Researcher: The target is a DUF4160 domain-containing protein from Acetobacteraceae.

Target sequence: MPTVLRFAGFRVVIYPNDHHPAHVHVIGGDGEAVFVIGKPARLIRSTGLSARDITTAQDVIEKNAEKLIQEWSAIHGNRN

Starting minibinder: HLSPAEINERKVYILLLTDGLLEENFDPDSEDPQEQRDRRAVMELIDRIRAIIKAGDDDLEKLEALVRQIKVYVARQRASQ

Co-folded model of the target and the binder:
């Protein structure tokens, strides 16, 4: 499972069978949130995570957006 | 009146809603200076929402007031198109 970043007990994952827009899964505890990578990062769904943890995840994704886009492109190719 | 779980669910909904309103209504690549200014204003309001939530402040009225301000910008943008 291609974990590309870890923070505060969460994993940031890019799945190899996903397509645009470039997005990541934040996984931890019994929950998950999905963000479109960017500044600002866009939350598109969440289950089982606190709102506070979601805002922490958004900050981490925004601070690492360039790295995460590079990781996305390495996995899915340069198709946009 | 609301349980902690209900407050959390409302906060998550507000994060989903406001991120969506920004994306659906404002073009990050717009060459229109007014749209550029309005987009930045909405982004600042979203940052304030996120800060309130990150601080653990359970005053949903603060959040709802900021959501209403975002919706004013959205309505103005929709009227200009």
């Amino acid at each position: 499972m291609p974990t590309v970043l870890r923070f505060a007990g969460f994993r940031v994952v890019i799945y190899p069978n996903d397509h645009h827009p470039a997005h990541v899964h934040v996984i931890g505890g019994d929950g998950e949130a999905v963000f479109v990578i960017g500044k600002p990062a866009r939350l598109i769904r969440s289950t089982g995570l606190s709102a506070r943890d979601i805002t922490t995840a958004q900050d981490v994704i925004e601070k690492n957006a360039e790295k995460l886009i590079q990781e996305w492109s390495a996995i899915h190719g340069n198709r946009n | 009146h609301l349980s902690p779980a209900e407050i959390n669910e409302r906060k998550v909904y507000i994060l989903l809603l406001t991120d969506g309103l920004l994306e659906e209504n404002f073009d990050p690549d717009s060459e229109d200076p007014q749209e550029q200014r309005d987009r930045r204003a909405v982004m600042e309001l979203i940052d304030r929402i996120r800060a309130i939530i990150k601080a653990g402040d359970d005053d949903l009225e603060k959040l709802e007031a900021l959501v209403r301000q975002i919706k004013v910008y959205v309505a103005r943008q929709r009227a200009s198109q």

Every structure and binding outcome discussed here is a computed prediction, not a laboratory measurement.

What does Val12Phe do? The binder's valine rests against target Ala51 and Ile54.

Modeller: It is predicted to impair binding severely. No reliable bound arrangement emerges, perhaps because the ring is too large for the space valine fills.

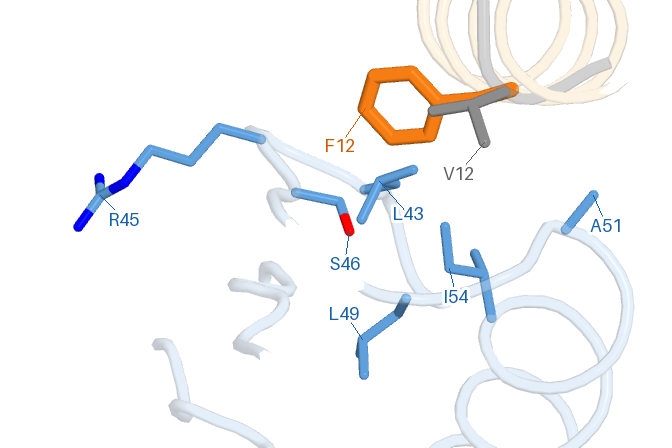
Val12Phe near target Ala51 and Ile54, with the old side chain gray, the new one orange and target residues blue. In every panel, a dashed line is a polar contact in that particular model; the text goes by what most predictions agree on, which may be fewer bonds.

Researcher: And Arg50Leu? This arginine, in the binder's second helix, touches target Thr55 and forms a salt bridge with target Glu62.

Modeller: The calculation strongly disfavors it and cannot place the binder with confidence. Leucine has no charge to pair with the glutamate, a likely cause.

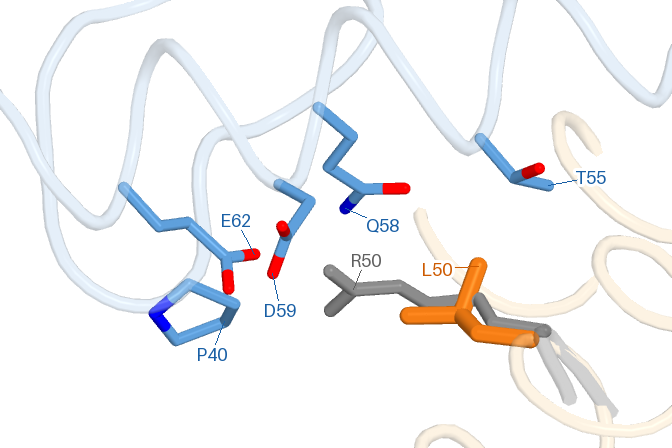
Arg50Leu with target Thr55, Gln58, Asp59 and Glu62.

Researcher: In the first helix, binder Asn8 touches target Ser50 and hydrogen-bonds to the backbone of target Ala51. What about Asn8Arg?

Modeller: A large predicted loss, with the docking left uncertain. Arginine may be too long to reproduce asparagine's close backbone bond.

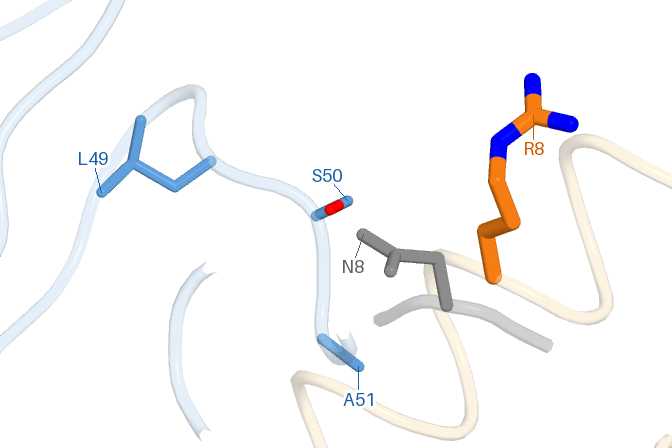
Asn8Arg beside target Leu49, Ser50 and Ala51.

Researcher: How does Arg50Asn fare, putting a small polar residue where arginine meets target Thr55 and Glu62?

Modeller: Predicted affinity is much lower. Asparagine still touches Thr55 and hydrogen-bonds to target Gln58, but that neutral bond apparently cannot replace the salt bridge.

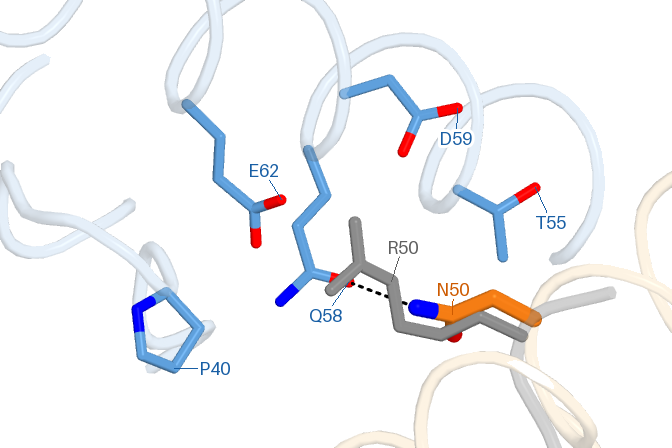
Arg50Asn with target Thr55, Gln58 and Glu62.

Researcher: Binder Leu15 lies against target Ile54 and Thr55. What happens with Leu15Pro?

Modeller: It is heavily disfavored, and the modelled complex is unreliable. Proline lacks the backbone hydrogen a helix uses for bonding, so it probably distorts the first helix as well as removing leucine's packing.

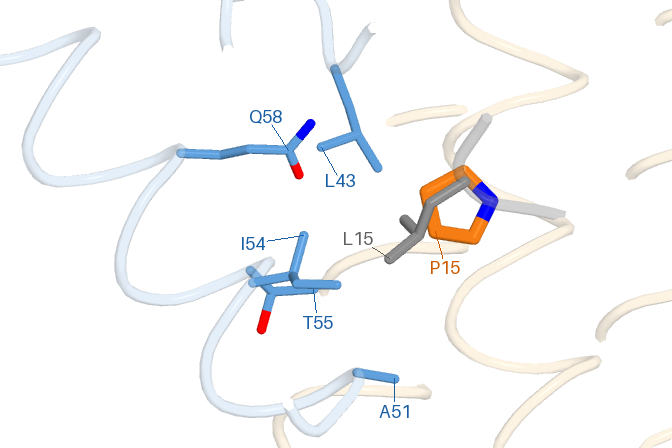
Leu15Pro overlaid on the parent's pose, near target Ile54 and Thr55.

Researcher: Farther along that helix, Leu22 touches target Pro40. What about Leu22Trp?

Modeller: Predicted affinity is lower. Tryptophan touches the same proline, so the contacts alone don't explain the drop.

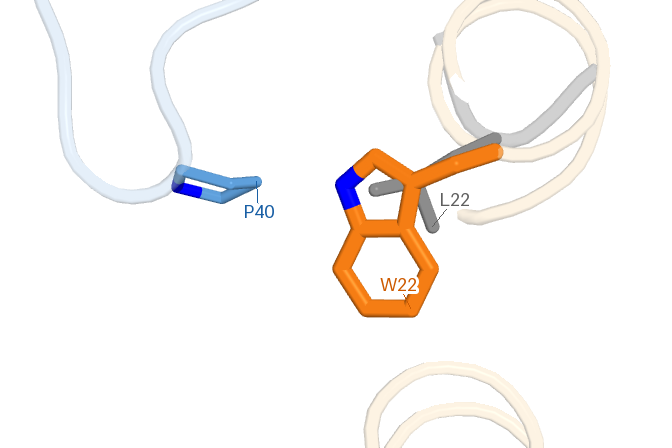
Leu22Trp beside target Pro40.

Researcher: Lys54, in the binder's second helix, forms a salt bridge with target Asp59, while its backbone hydrogen-bonds to target Arg52. How does Lys54Leu do?

Modeller: It is predicted to impair binding. Leucine keeps the backbone bond and touches target Thr55, but the salt bridge goes, and binder Leu15 and Ile53 lose contact with Thr55. A nonpolar branch here may unsettle the neighbouring packing.

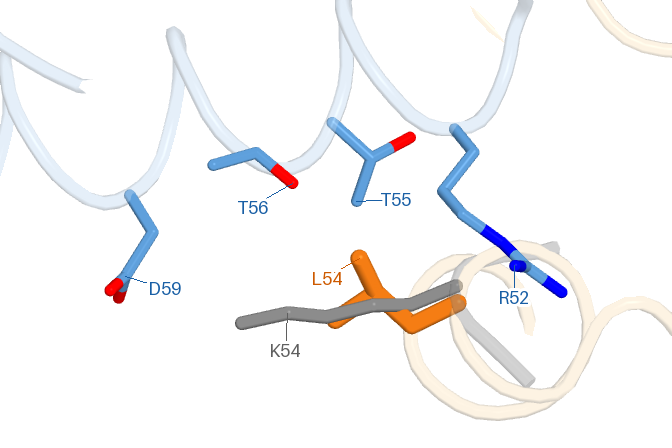
Lys54Leu with target Arg52, Thr55 and Asp59.

Researcher: And Lys54His, replacing the same partner of target Arg52 and Asp59?

Modeller: That is favored by the calculation and becomes the parent. Histidine keeps the backbone bond and adds a hydrogen bond to target Thr55. It gives up the salt bridge just as leucine does, so a polar group suited to the threonine plausibly makes the difference.

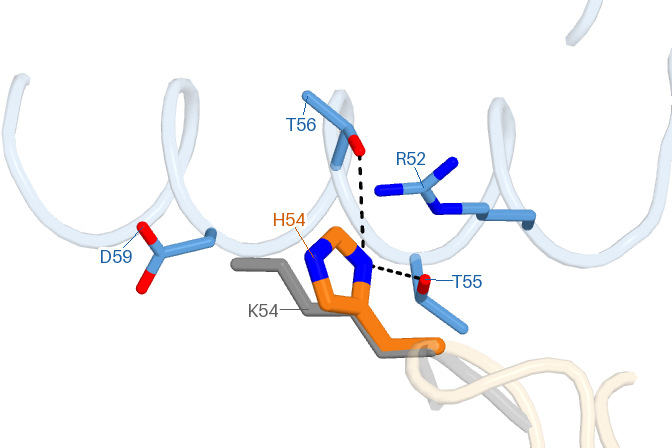
Lys54His with target Arg52, Thr55, Thr56 and Asp59.

Researcher: What about Asp29Glu, in a binder loop with no persistent target contact?

Modeller: Predicted binding is essentially unchanged, and the parent stays. Glutamate also finds no lasting partner, probably because it sits too far from the target.

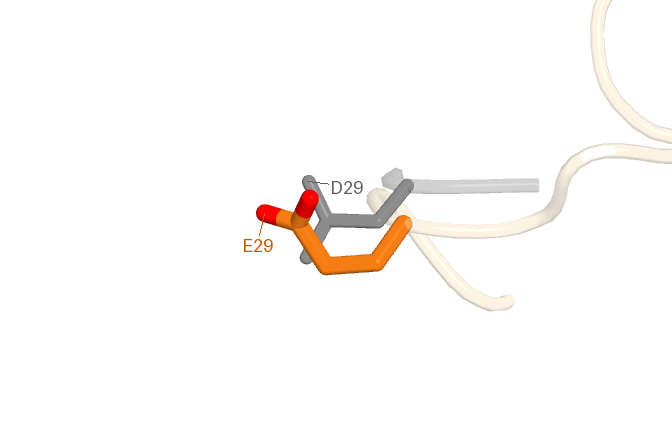
Asp29Glu, with no target residue near enough to draw.

Researcher: This round has Leu15Met, at the leucine against target Ile54 and Thr55. What follows?

Modeller: The calculation rates it level with the parent, so it isn't kept. Methionine touches target Ala51 and Ile54, while binder Glu24 gains a salt bridge with target Arg42. A flexible hydrophobic chain of similar size seems an adequate substitute.

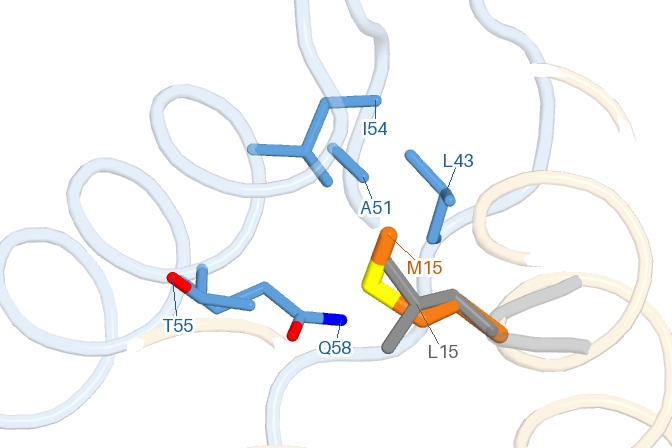
Leu15Met near target Ala51, Ile54 and Thr55.

Researcher: Binder Leu16 sits on a target strand, at Leu43 and Ile44. What does Leu16Phe do?

Modeller: It brings a large predicted loss. The ring touches the same residues, and binder Glu24 pairs with target Arg42, but binder Met43 loses target Pro40. The extra bulk may shift how the binder sits, though the contacts only partly explain so large an effect.

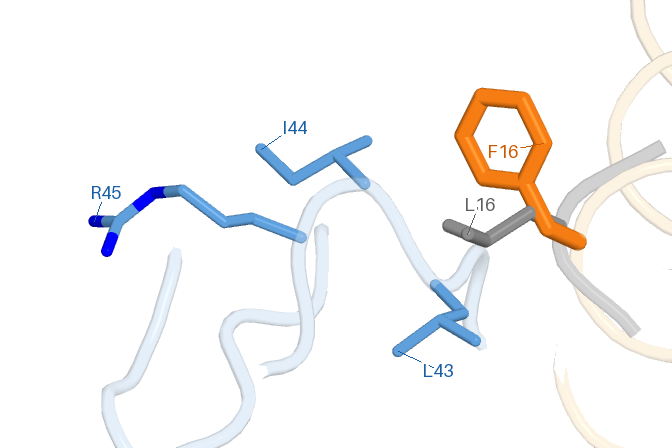
Leu16Phe beside target Leu43, Ile44 and Arg45.

Researcher: And Ile53Glu, where the binder's second helix meets target Ala51 and Thr55?

Modeller: Predicted affinity is far lower, and the binder has no dependable placement. The likely cost is burying a charge where isoleucine supplies nonpolar packing.

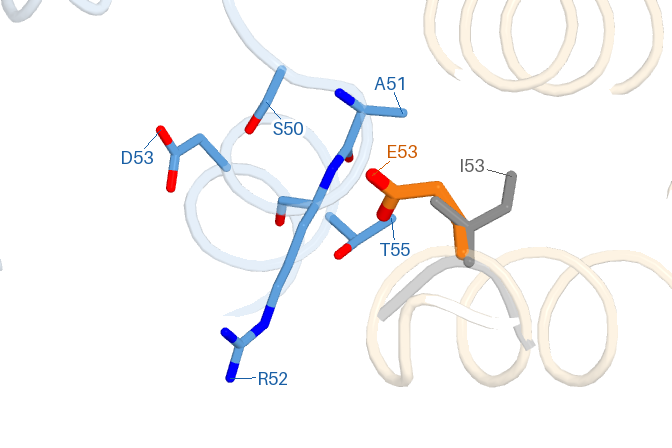
Ile53Glu overlaid on the parent's pose, near target Ala51, Arg52 and Thr55.

Researcher: How about Leu15Phe, again at the contact with target Ile54 and Thr55?

Modeller: It is strongly disfavored, with no convincing complex modelled. Since methionine is tolerated, the trouble is probably the broad, rigid ring. Being hydrophobic doesn't appear to be enough.

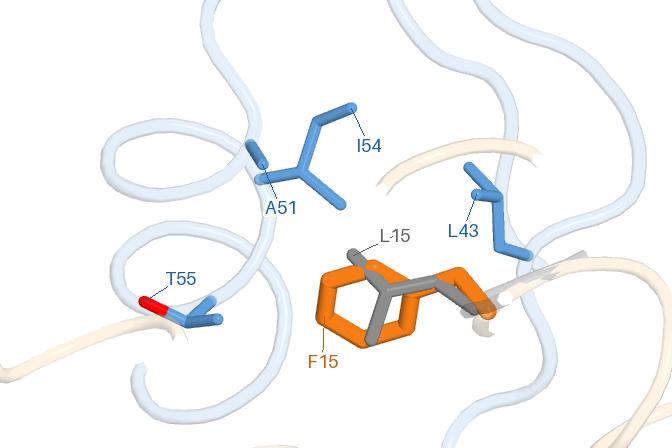
Leu15Phe with target Leu43, Ala51, Ile54 and Thr55.

Researcher: Binder Asp19, in the first helix, touches target Arg42 and hydrogen-bonds to the target's Gln58 and Leu43 backbone. What does Asp19Gln give?

Modeller: A predicted gain, making this the new parent. Glutamine keeps those hydrogen bonds but leaves Arg42. Binder Leu16 now reaches target Arg45, and binder His54 reaches target Thr56. Binder Arg50 trades the hydrogen bonds it makes in the previous parent, to the target's Gln58 and Ala41 backbone, for a salt bridge with target Asp59. The longer, neutral side chain may let both helices settle more closely.

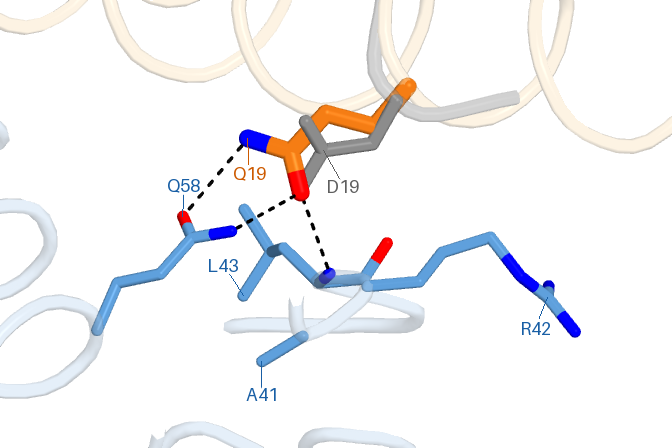
Asp19Gln among target Ala41, Arg42, Leu43 and Gln58.

Researcher: Binder Arg50 now lies against target Gln58 and pairs with target Asp59 and Glu62. What about Arg50Tyr?

Modeller: It is predicted to impair binding greatly. Tyrosine touches target Thr55 and Gln58 but forms no salt bridges, and binder Gln19 loses its hydrogen bonds to the target. The missing charge probably matters, and the ring may also disturb its neighbours.

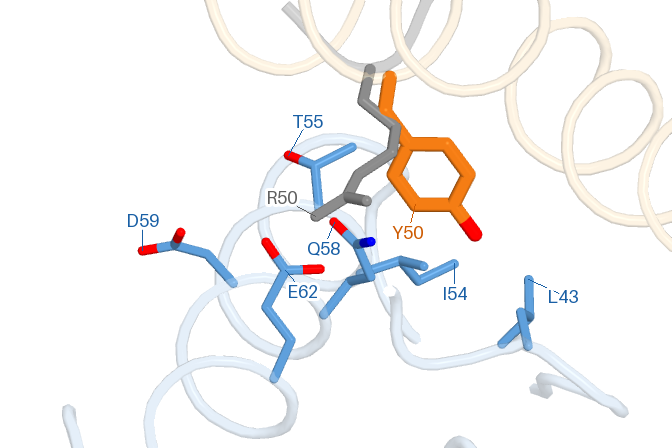
Arg50Tyr with target Thr55, Gln58, Asp59 and Glu62.

Researcher: In the parent, binder Glu23 both touches target Arg42 and forms a salt bridge with it. How does Glu23Ala fare?

Modeller: Predicted affinity holds about steady, and the parent is retained. Alanine still touches Arg42, and neighbouring binder Glu24 takes up the salt bridge, which may compensate.

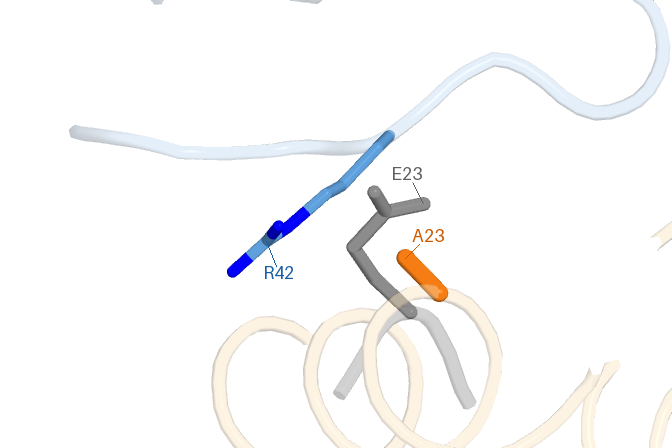
Glu23Ala beside target Arg42.

Researcher: And Glu23Tyr, a much larger replacement for that partner of target Arg42?

Modeller: The calculation shows no real preference, so the change isn't carried forward. Tyrosine rests on Arg42 and binder Glu24 again supplies the salt bridge, while binder Leu16 loses target Arg45. Size seems to matter little here.

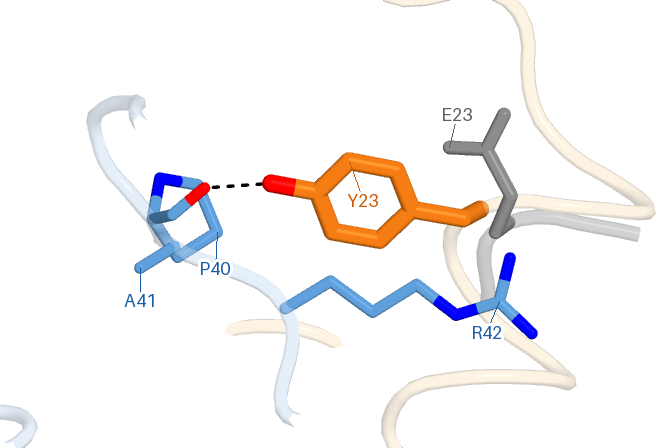
Glu23Tyr near target Pro40, Ala41 and Arg42.

Researcher: Arg50Glu reverses the charge facing target Gln58, Asp59 and Glu62. What is the result?

Modeller: A steep predicted loss. Glutamate touches target Thr55 and hydrogen-bonds to Gln58, but sits near Glu62, where repulsion probably replaces attraction. Binder Leu16 also loses target Ile44. New contacts from binder Leu15 to target Ala51 and binder His54 to target Thr56 apparently don't make up for this.

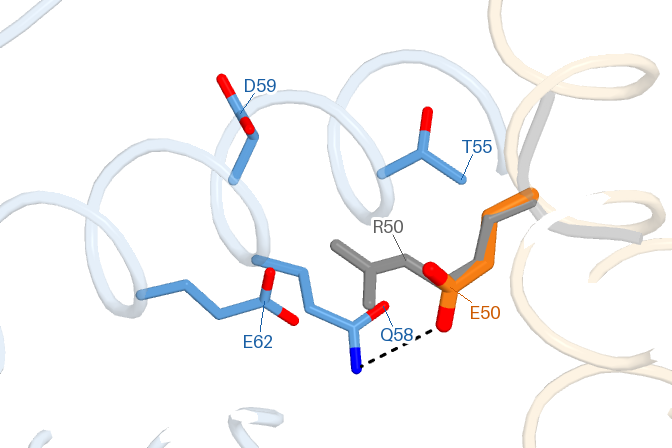
Arg50Glu with target Thr55, Gln58, Asp59 and Glu62.

Researcher: What does Arg50Leu do in this parent, where arginine engages target Gln58, Asp59 and Glu62?

Modeller: Predicted affinity is again much lower. Leucine lies against target Thr55 and Gln58 without the salt bridges, and the binder's Leu16 and His54 lose target Arg45 and Thr56, respectively. Every replacement tried here lacks a positive charge, the simplest shared explanation.

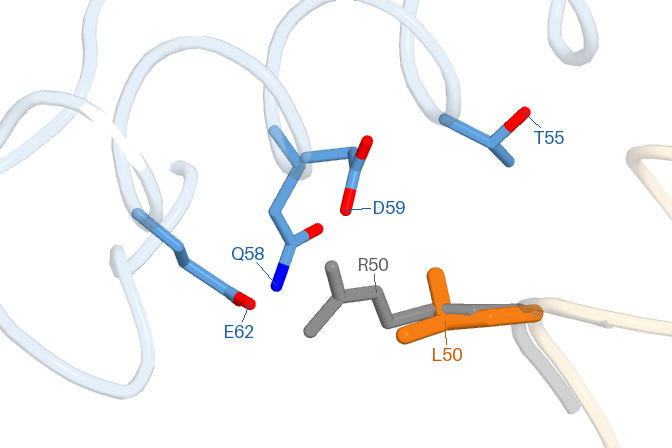
Arg50Leu near target Thr55, Gln58, Asp59 and Glu62.

Researcher: Which design comes out best overall?

Modeller: Asp19Gln/Lys54His, which has a confidently modelled interface and is predicted to bind far better than the starting design.

Final sequence: HLSPAEINERKVYILLLTQGLLEENFDPDSEDPQEQRDRRAVMELIDRIRAIIHAGDDDLEKLEALVRQIKVYVARQRASQ

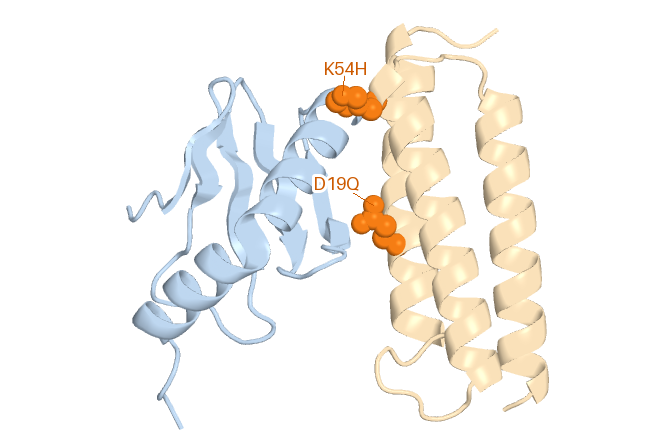
The whole final complex, with the target pale blue, the binder pale orange and the Asp19Gln/Lys54His side chains as orange spheres.

Researcher: So what does this target want from a binder?

Modeller: The predictions favor closely fitted aliphatic side chains bordered by specific polar contacts. Binder Val12, Leu15 and Ile53 cover the target helix around Ala51, Ile54 and Thr55, while binder Leu16 covers the target strand from Leu43 to Arg45. Methionine is tolerated at binder position 15.

Around that patch, they favor arginine at binder position 50, reaching target Asp59 and Glu62. They also favor hydrogen-bonding side chains: binder Asn8 for the target's Ala51 backbone, binder Gln19 for the target's Gln58 and Leu43 backbone, and binder His54 for target Thr55. Salt bridges differ in value, since those from binder positions 23 and 54 appear replaceable, whereas Arg50 tolerates none of the changes tried.

On the binder, the calculations argue against phenylalanine at 12, 15 or 16, tryptophan at 22, proline at 15, arginine at 8, glutamate at 53, leucine at 54, and giving up the positive charge at 50.